Interviewer: The target is an integrase DNA-binding domain-containing protein from Novosphingobium, possibly just one domain of it.

Target sequence: MPLKELEVKYAPRRQRPYKLSDGGGLHVLVQPNGSKLWRLKYRFNGKEKLLSFGKYPDVTLATARAKRGEAKALLADGVDPAALRQAEQKEPSVGFGDCLTGSTMPFRRHDR

Starting design, a 77-residue minibinder: QSVYEILLKAMSSKKMRKFRRKTKKYFRKLKKKGKLEKISLLDMYRYIRNDLRLSKKDRRKLIQNFFQRYLKFKKNQ

In silico complex, binder last:
């Protein structure tokens, strides 16, 4: 059952970390200190992997869903999203394409 | 080496010849402006997926070959 924005916003702290699932491998991890971390659980080449998308509310539910969609497209093409993130961490984030003018785009996924 | 050059190398087979030509044509304006090396990885991925119009099977093979070459390049820096 997909998450609602208010469920994420008002998710309470607990003594142990817990997850709220949005489906499709996306969940928010609610930690005891109150932090809320978006993660994608997926499989690649028979191995289960986990990709972090960042912290709520800096990364919204809508943005986390967009990041899941992008990761799933890469997976459907046989590309490991985690490997690309690792490779991109060493490059400046730039919007040099004519169609990508003027803004830092959240789904560029640079975590840097 | 730019992501554009990496893609062209990934398209070196005979059956990819028309798609390599289409790609050169598609980016001709950026080439004239000297901006080919500034194309981002994600822009190129979106081009392959949305604009190149390959079959699903051939698109997947090209994307895998392209990203394998890109990751090898980044590892060797």
């Amino acid at each position: 059952m997909p998450l609602k924005e208010l469920e994420v916003k008002y998710a309470p702290r607990r003594q142990r970390p817990y997850k709220l699932s949005d489906g499709g491998g996306l969940h928010v991890l609610v930690q005891p200190n109150g932090s809320k971390l978006w993660r994608l659980k997926y499989r690649f080449n028979g191995k289960e992997k986990l990709l972090s998308f960042g912290k709520y509310p800096d990364v919204t539910l809508a943005t986390a869903r967009a990041k899941r969609g992008e990761a799933k497209a890469l997976l459907a093409d046989g590309v490991d999203p985690a490997a690309l993130r690792q490779a991109e961490q060493k490059e400046p984030s730039v919007g040099f394409g004519d169609c990508l003018t003027g803004s830092t785009m959240p789904f560029r996924r640079h975590d840097r | 080496q730019s992501v554009y050059e990496i893609l062209l190398k990934a398209m070196s087979s005979k059956k990819m010849r028309k798609f390599r030509r289409k790609t050169k044509k598609y980016f001709r304006k950026l080439k004239k402006k000297g901006k080919l090396e500034k194309i981002s990885l994600l822009d190129m991925y979106r081009y392959i997926r949305n604009d190149l119009r390959l079959s699903k099977k051939d698109r997947r093979k090209l994307i895998q070959n392209f990203f394998q070459r890109y990751l090898k390049f980044k590892k060797n820096q």

How does the binder sit?

Designer: Its third and fourth helices lie against a target patch of helices and loop. Binder Phe67 rests on the target's Leu74, Val79 and Leu84, while binder Arg46 and Arg49 form salt bridges with the target's Glu70 and Asp77. All structures and binding outcomes here are computer predictions, not measurements.

Interviewer: Could the mutation Phe67 to Asn cost the binder some of its grip?

Designer: Yes, the predicted grip loosens, and no reliable pose emerges. A small polar amide is probably a poor substitute for a ring covering three hydrophobic target residues. The starting design remains the parent sequence.

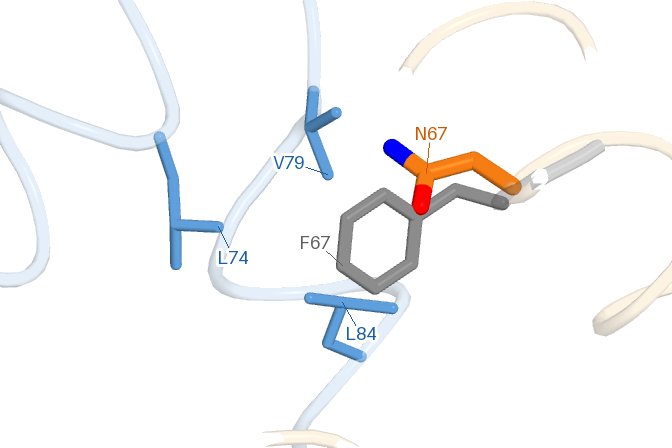
Phe67 to Asn overlaid on the earlier pose, with the old side chain gray, the new one orange, and target Leu74, Val79 and Leu84 blue. Only one of the repeated predictions is pictured each time, with dashes for its possible hydrogen bonds; the description keeps to bonds found in a majority of the models.

Interviewer: Does Leu41 to Ala, in helix 3, make the binder stick better?

Designer: Yes, predicted binding improves greatly. Leucine lies against the target's Leu84 and Glu88; with alanine, the pose shifts and the backbone hydrogen-bonds to Glu88. Binder Leu42 also gains contact with target Glu70. Removing bulk seems to let the helix settle closer. This becomes the parent sequence.

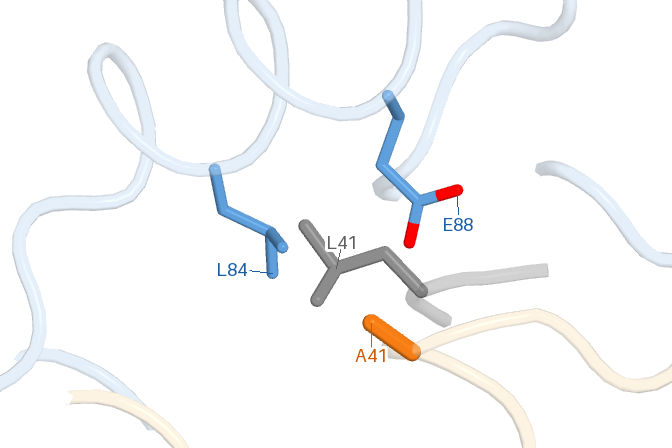
Leu41 to Ala, with target Leu84 and Glu88.

Interviewer: Is Ala41 to Lys better, worse or a tie?

Designer: Worse, by prediction. Lysine touches target Leu84 and forms a salt bridge with Glu88, but the backbone hydrogen bonds from binder positions 41 and 42 to Glu88 disappear. The long side chain may undo the close fit, so alanine stays.

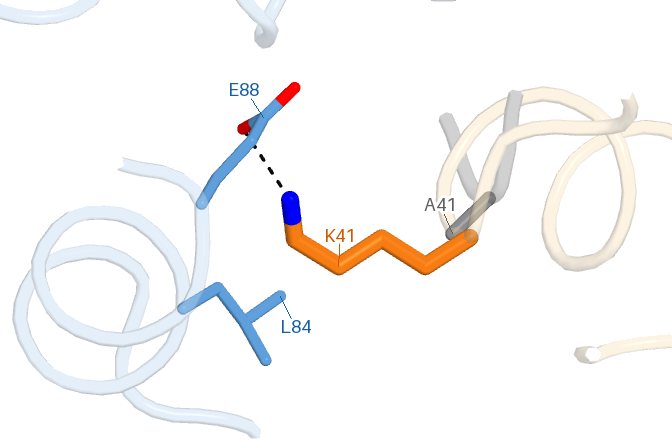
Ala41 to Lys, with target Leu84 and Glu88.

Interviewer: What does Lys38 to Asn do to binding?

Designer: It leaves modelled binding about unchanged. This loop lysine has no lasting contact with the target, and asparagine only grazes target Met105, which suggests a peripheral position. The parent sequence stands.

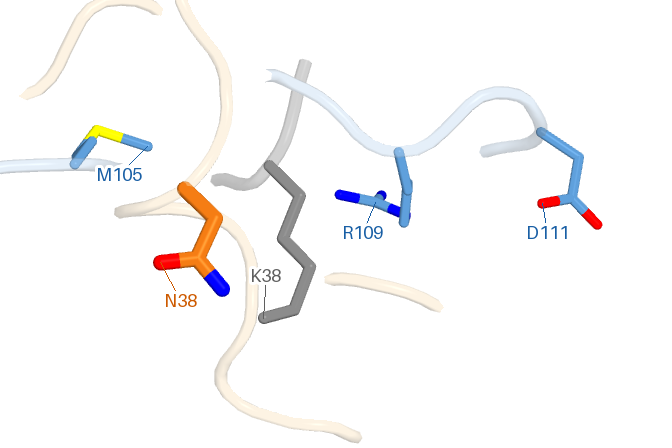
Lys38 to Asn, with target Met105, Arg109 and Asp111.

Interviewer: Could Leu71 to Ile, in helix 4, weaken the hold?

Designer: No, the predicted hold stays much as before. Leucine skims target Ala83 and Ala87, whereas isoleucine packs against both and against Leu84. However, the binder moves and loses its backbone hydrogen bonds to Glu88. Gains and losses may cancel, and the mutation is not kept.

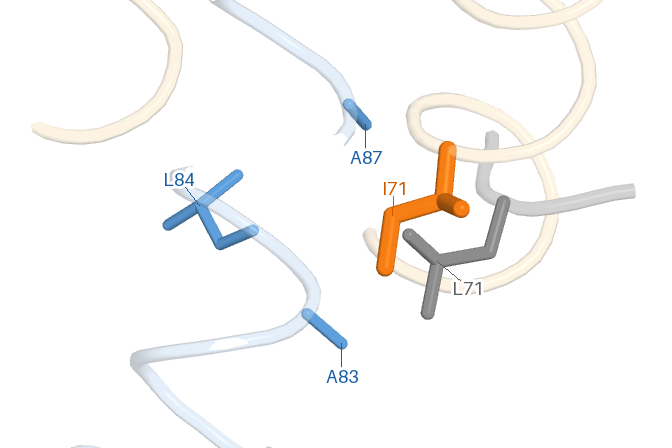
Leu71 to Ile, with target Ala83, Leu84 and Ala87.

Interviewer: Does Ala41 to Arg help the binder stick?

Designer: No, it makes predicted binding worse, despite salt bridges with target Glu88 and Asp98 and new binder contacts with target Phe107. As with lysine, the backbone hydrogen bonds to Glu88 go. Alanine stays, having outdone three larger residues, so smallness appears to matter more here than charge pairing.

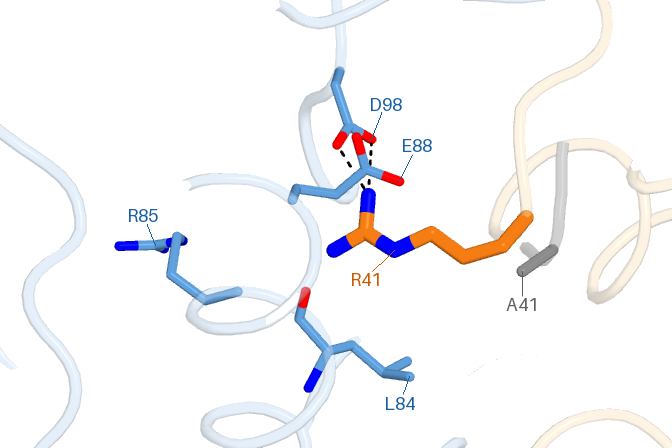
Ala41 to Arg, with target Leu84, Glu88 and Asp98.

Interviewer: How would you tag Arg49 to Phe, in helix 3?

Designer: Worse, as modelled, so it is dropped. In the parent sequence, arginine leans on target Ala73, near the acidic Asp77. The ring meets target Phe107 and His110 instead, and binder Tyr45 also loses its packing on Ala73. An uncharged aromatic may suit this acidic neighborhood less well.

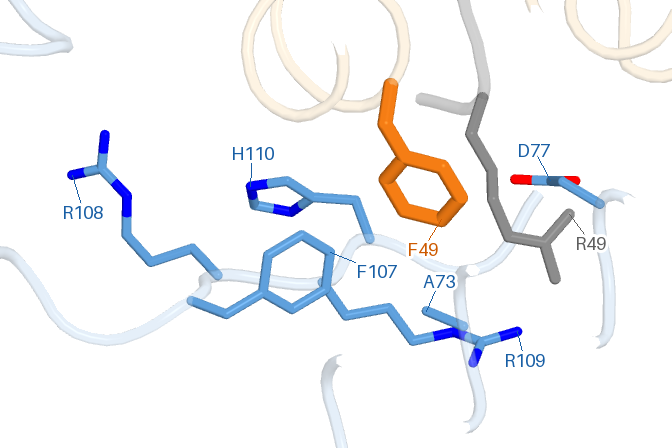
Arg49 to Phe, with target Ala73, Asp77, Phe107 and His110.

Interviewer: Explain the effect of Arg49 to Val.

Designer: It impairs predicted binding. The contact with target Ala73 goes, and valine finds no consistent partner. It is uncharged and probably too short to span the gap, so arginine remains.

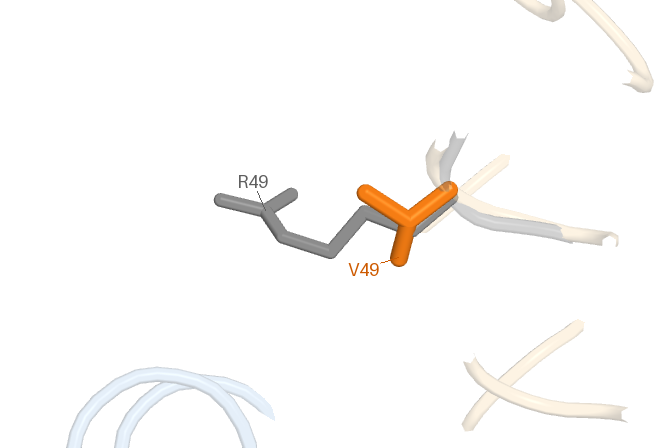
Arg49 to Val, with the old binder overlaid on the new pose and no target residue near enough to draw.

Interviewer: Could Tyr70 to Ile, in helix 4, cost some grip?

Designer: Yes, the computed grip slackens. Tyrosine covers target Leu84 and Ala87, while isoleucine reaches only Ala87. Contacts gained elsewhere apparently cannot replace the ring's broad surface, and tyrosine is retained.

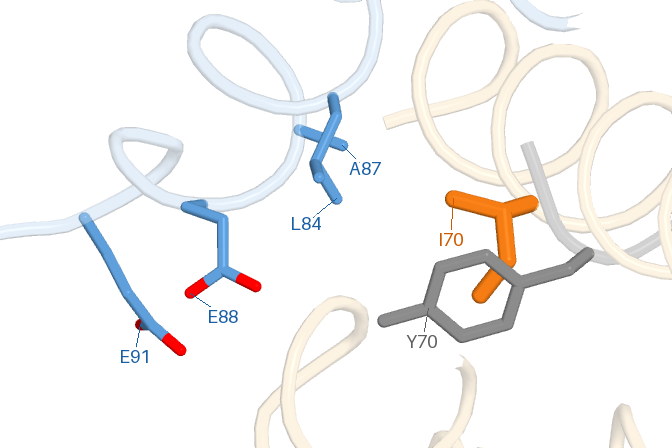
Tyr70 to Ile, with target Leu84, Ala87, Glu88 and Glu91.

Interviewer: Does the binder stick better with Arg49 to His?

Designer: No, binding is expected to worsen. Histidine gives up target Ala73 and merely brushes Asp77. All three replacements lack arginine's reach and dependable positive charge, which may explain why the parent sequence keeps its lead.

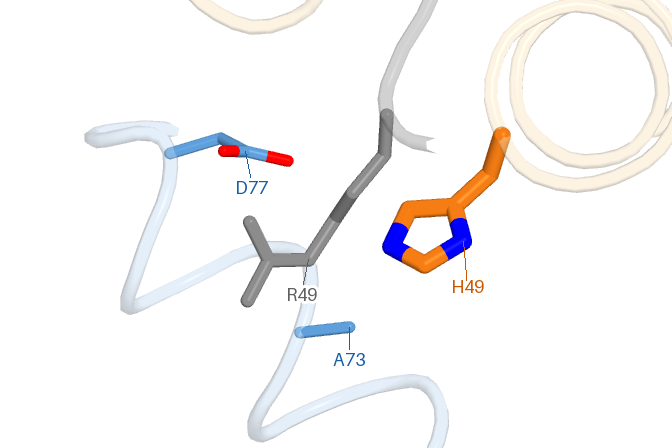
Arg49 to His, with target Ala73 and Asp77.

Interviewer: Better, worse or tie for Leu42 to Asn, in helix 3?

Designer: Worse, in the prediction. Leucine nestles against target Glu70, Cys99 and Leu100, and its backbone hydrogen-bonds to Glu88. Asparagine keeps only faint contact with Glu88 and Cys99. The spot seems to need a nonpolar side chain, and leucine stays.

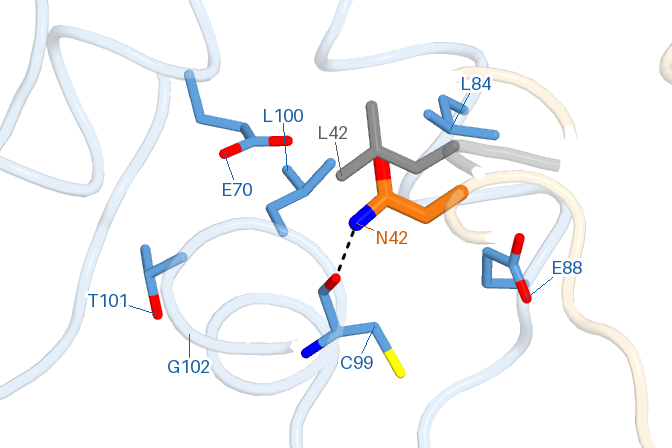
Leu42 to Asn, with target Glu70, Glu88, Cys99 and Leu100.

Interviewer: What does Tyr45 to Ile, on the same helix, do?

Designer: It enhances predicted binding. Tyrosine packs against target Ala73 and Leu74 and hydrogen-bonds to their backbones and to Asp77. Isoleucine keeps only the packing on Leu74, but in the shifted pose binder Leu42 reaches target Leu74 and Leu84, and binder Arg49 forms a salt bridge with Asp77. The compact side chain may give its neighbors room to fit. This is the new parent sequence, carrying Ala41 and Ile45.

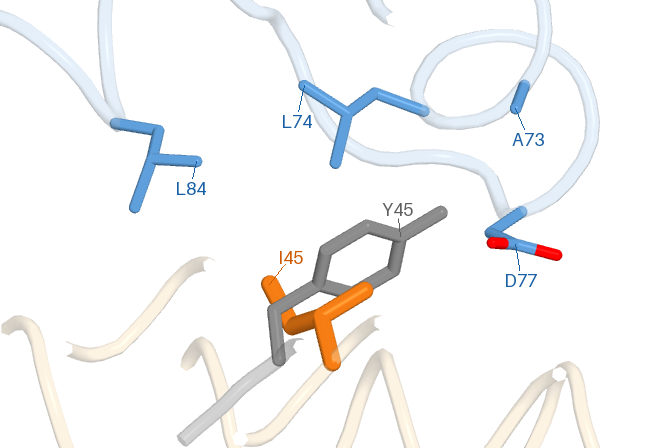
Tyr45 to Ile, with target Ala73, Leu74, Asp77 and Leu84.

Interviewer: Could Arg60 to His, in helix 4, loosen the grip?

Designer: No, the modelled grip is about the same. Arginine hydrogen-bonds to the backbone of target Ala76 and lies against Asp77; histidine just skims that area. A new hydrogen bond from binder Gln64 to the backbone of target Gly78 may compensate. The mutation is not carried forward.

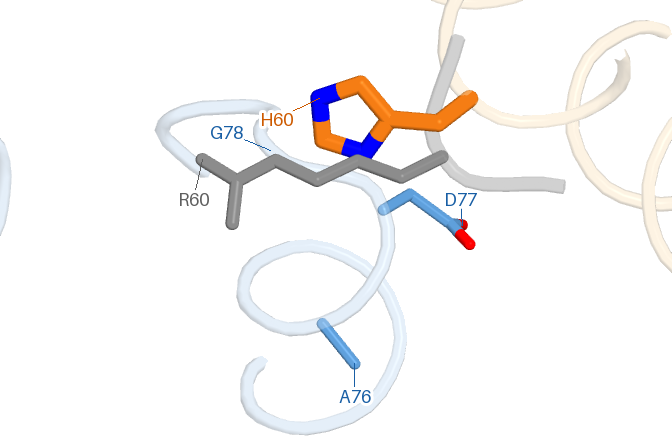
Arg60 to His, with target Ala76, Asp77 and Gly78.

Interviewer: Does Gln64 to Glu, a helical turn along, improve binding?

Designer: No, predicted binding stays roughly where it is. Glutamine hydrogen-bonds to the backbone of target Asp77, while glutamate, lacking the amide donor, hardly meets Asp77 or Gly78. That bond seems dispensable, though the parent sequence keeps glutamine.

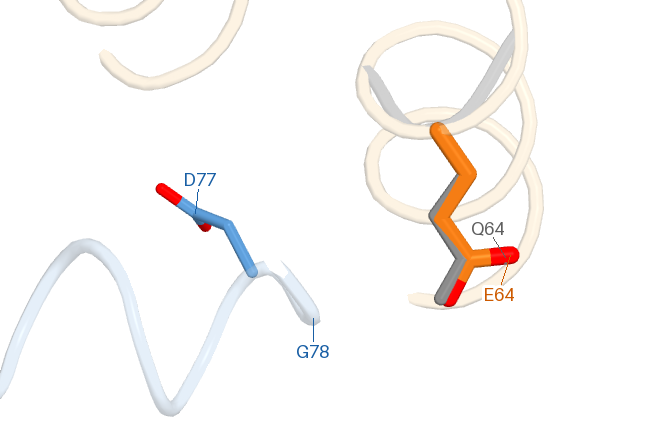
Gln64 to Glu, with the old binder overlaid on the new pose, beside target Asp77 and Gly78.

Interviewer: Which tag fits Arg59 to Phe, also in helix 4?

Designer: Worse, as computed, so arginine stays. It only grazes target Asp77, whereas phenylalanine packs against it, and other contacts are gained too. The contacts don't explain the result, though losing a positive charge beside an aspartate could contribute.

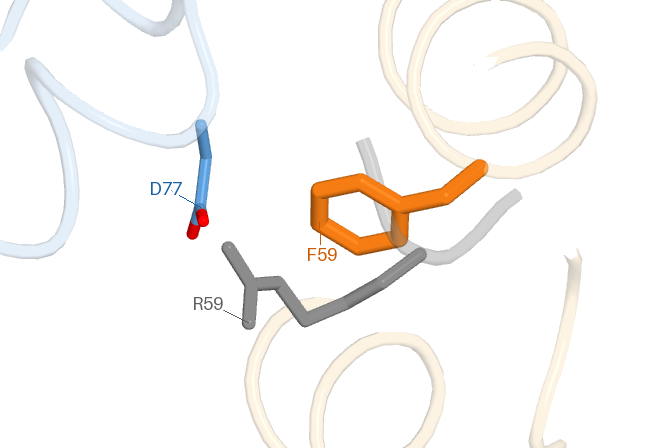
Arg59 to Phe, with target Asp77.

Interviewer: What happens to binding with Lys74 to Arg, late in helix 4?

Designer: It is predicted to change little. Lysine rests on target Ala87 and Lys90; arginine still touches Lys90, and the residue now hydrogen-bonds with both. Either long, basic side chain seems adequate, and the parent sequence is unchanged.

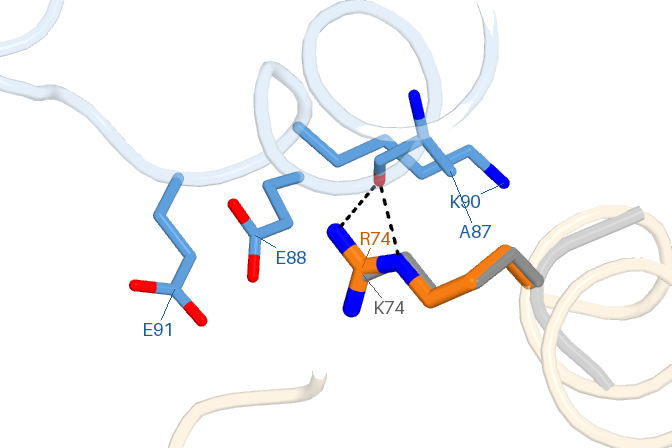
Lys74 to Arg, with the old binder overlaid on the new pose, beside target Ala87, Glu88, Lys90 and Glu91.

Interviewer: Could Phe67 to Leu cost the binder some grip?

Designer: Yes, the predicted grip loosens sharply. Phenylalanine spans target Val79, Ala83 and Leu84, but leucine holds only Val79. Together with the asparagine round, this suggests that the site needs the ring's size and shape as well as hydrophobicity. Phenylalanine stays.

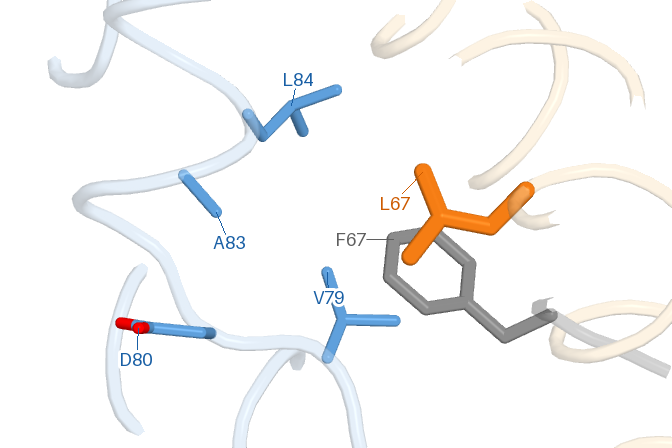
Phe67 to Leu, with target Val79, Ala83 and Leu84.

Interviewer: Which design comes out best overall?

Designer: The one combining Leu41 to Ala with Tyr45 to Ile. Its predicted binding is far better than the starting design's, and its interface is modelled with confidence.

Final sequence: QSVYEILLKAMSSKKMRKFRRKTKKYFRKLKKKGKLEKISALDMIRYIRNDLRLSKKDRRKLIQNFFQRYLKFKKNQ

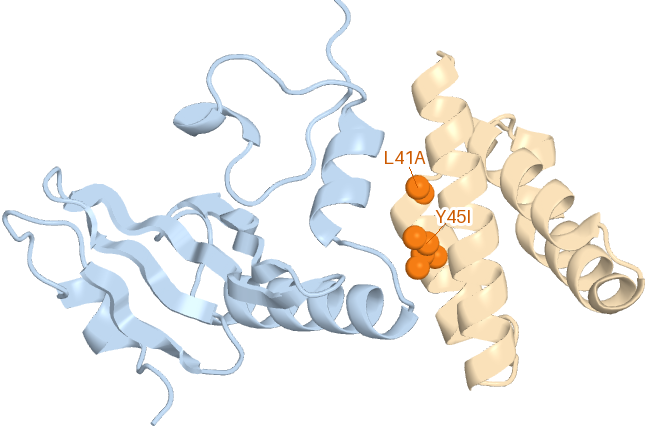
The whole final complex, with the target pale blue, the binder pale orange and the side chains that differ from the start as orange spheres.

Interviewer: What does this target want from a binder?

Designer: The predictions favor a closely fitted hydrophobic center flanked by positive charge. On the binder, that means a large aromatic at 67 over target Val79, Ala83 and Leu84, tyrosine at 70 beside target Ala87, and aliphatic residues at 42 and 45 against target Leu74. A small residue at 41 is preferred, apparently letting the backbone approach target Glu88. Binder Arg49 pairs with target Glu70 and Asp77, and Arg46 also pairs with Glu70, although that position is untested.

Binder positions 38, 60, 64, 71 and 74 each tolerate the one alternative tried, with no clear gain. The predictions argue against long side chains at 41, asparagine at 42, giving up the rings at 67 and 70, and trading the arginines at 49 and 59 for uncharged residues.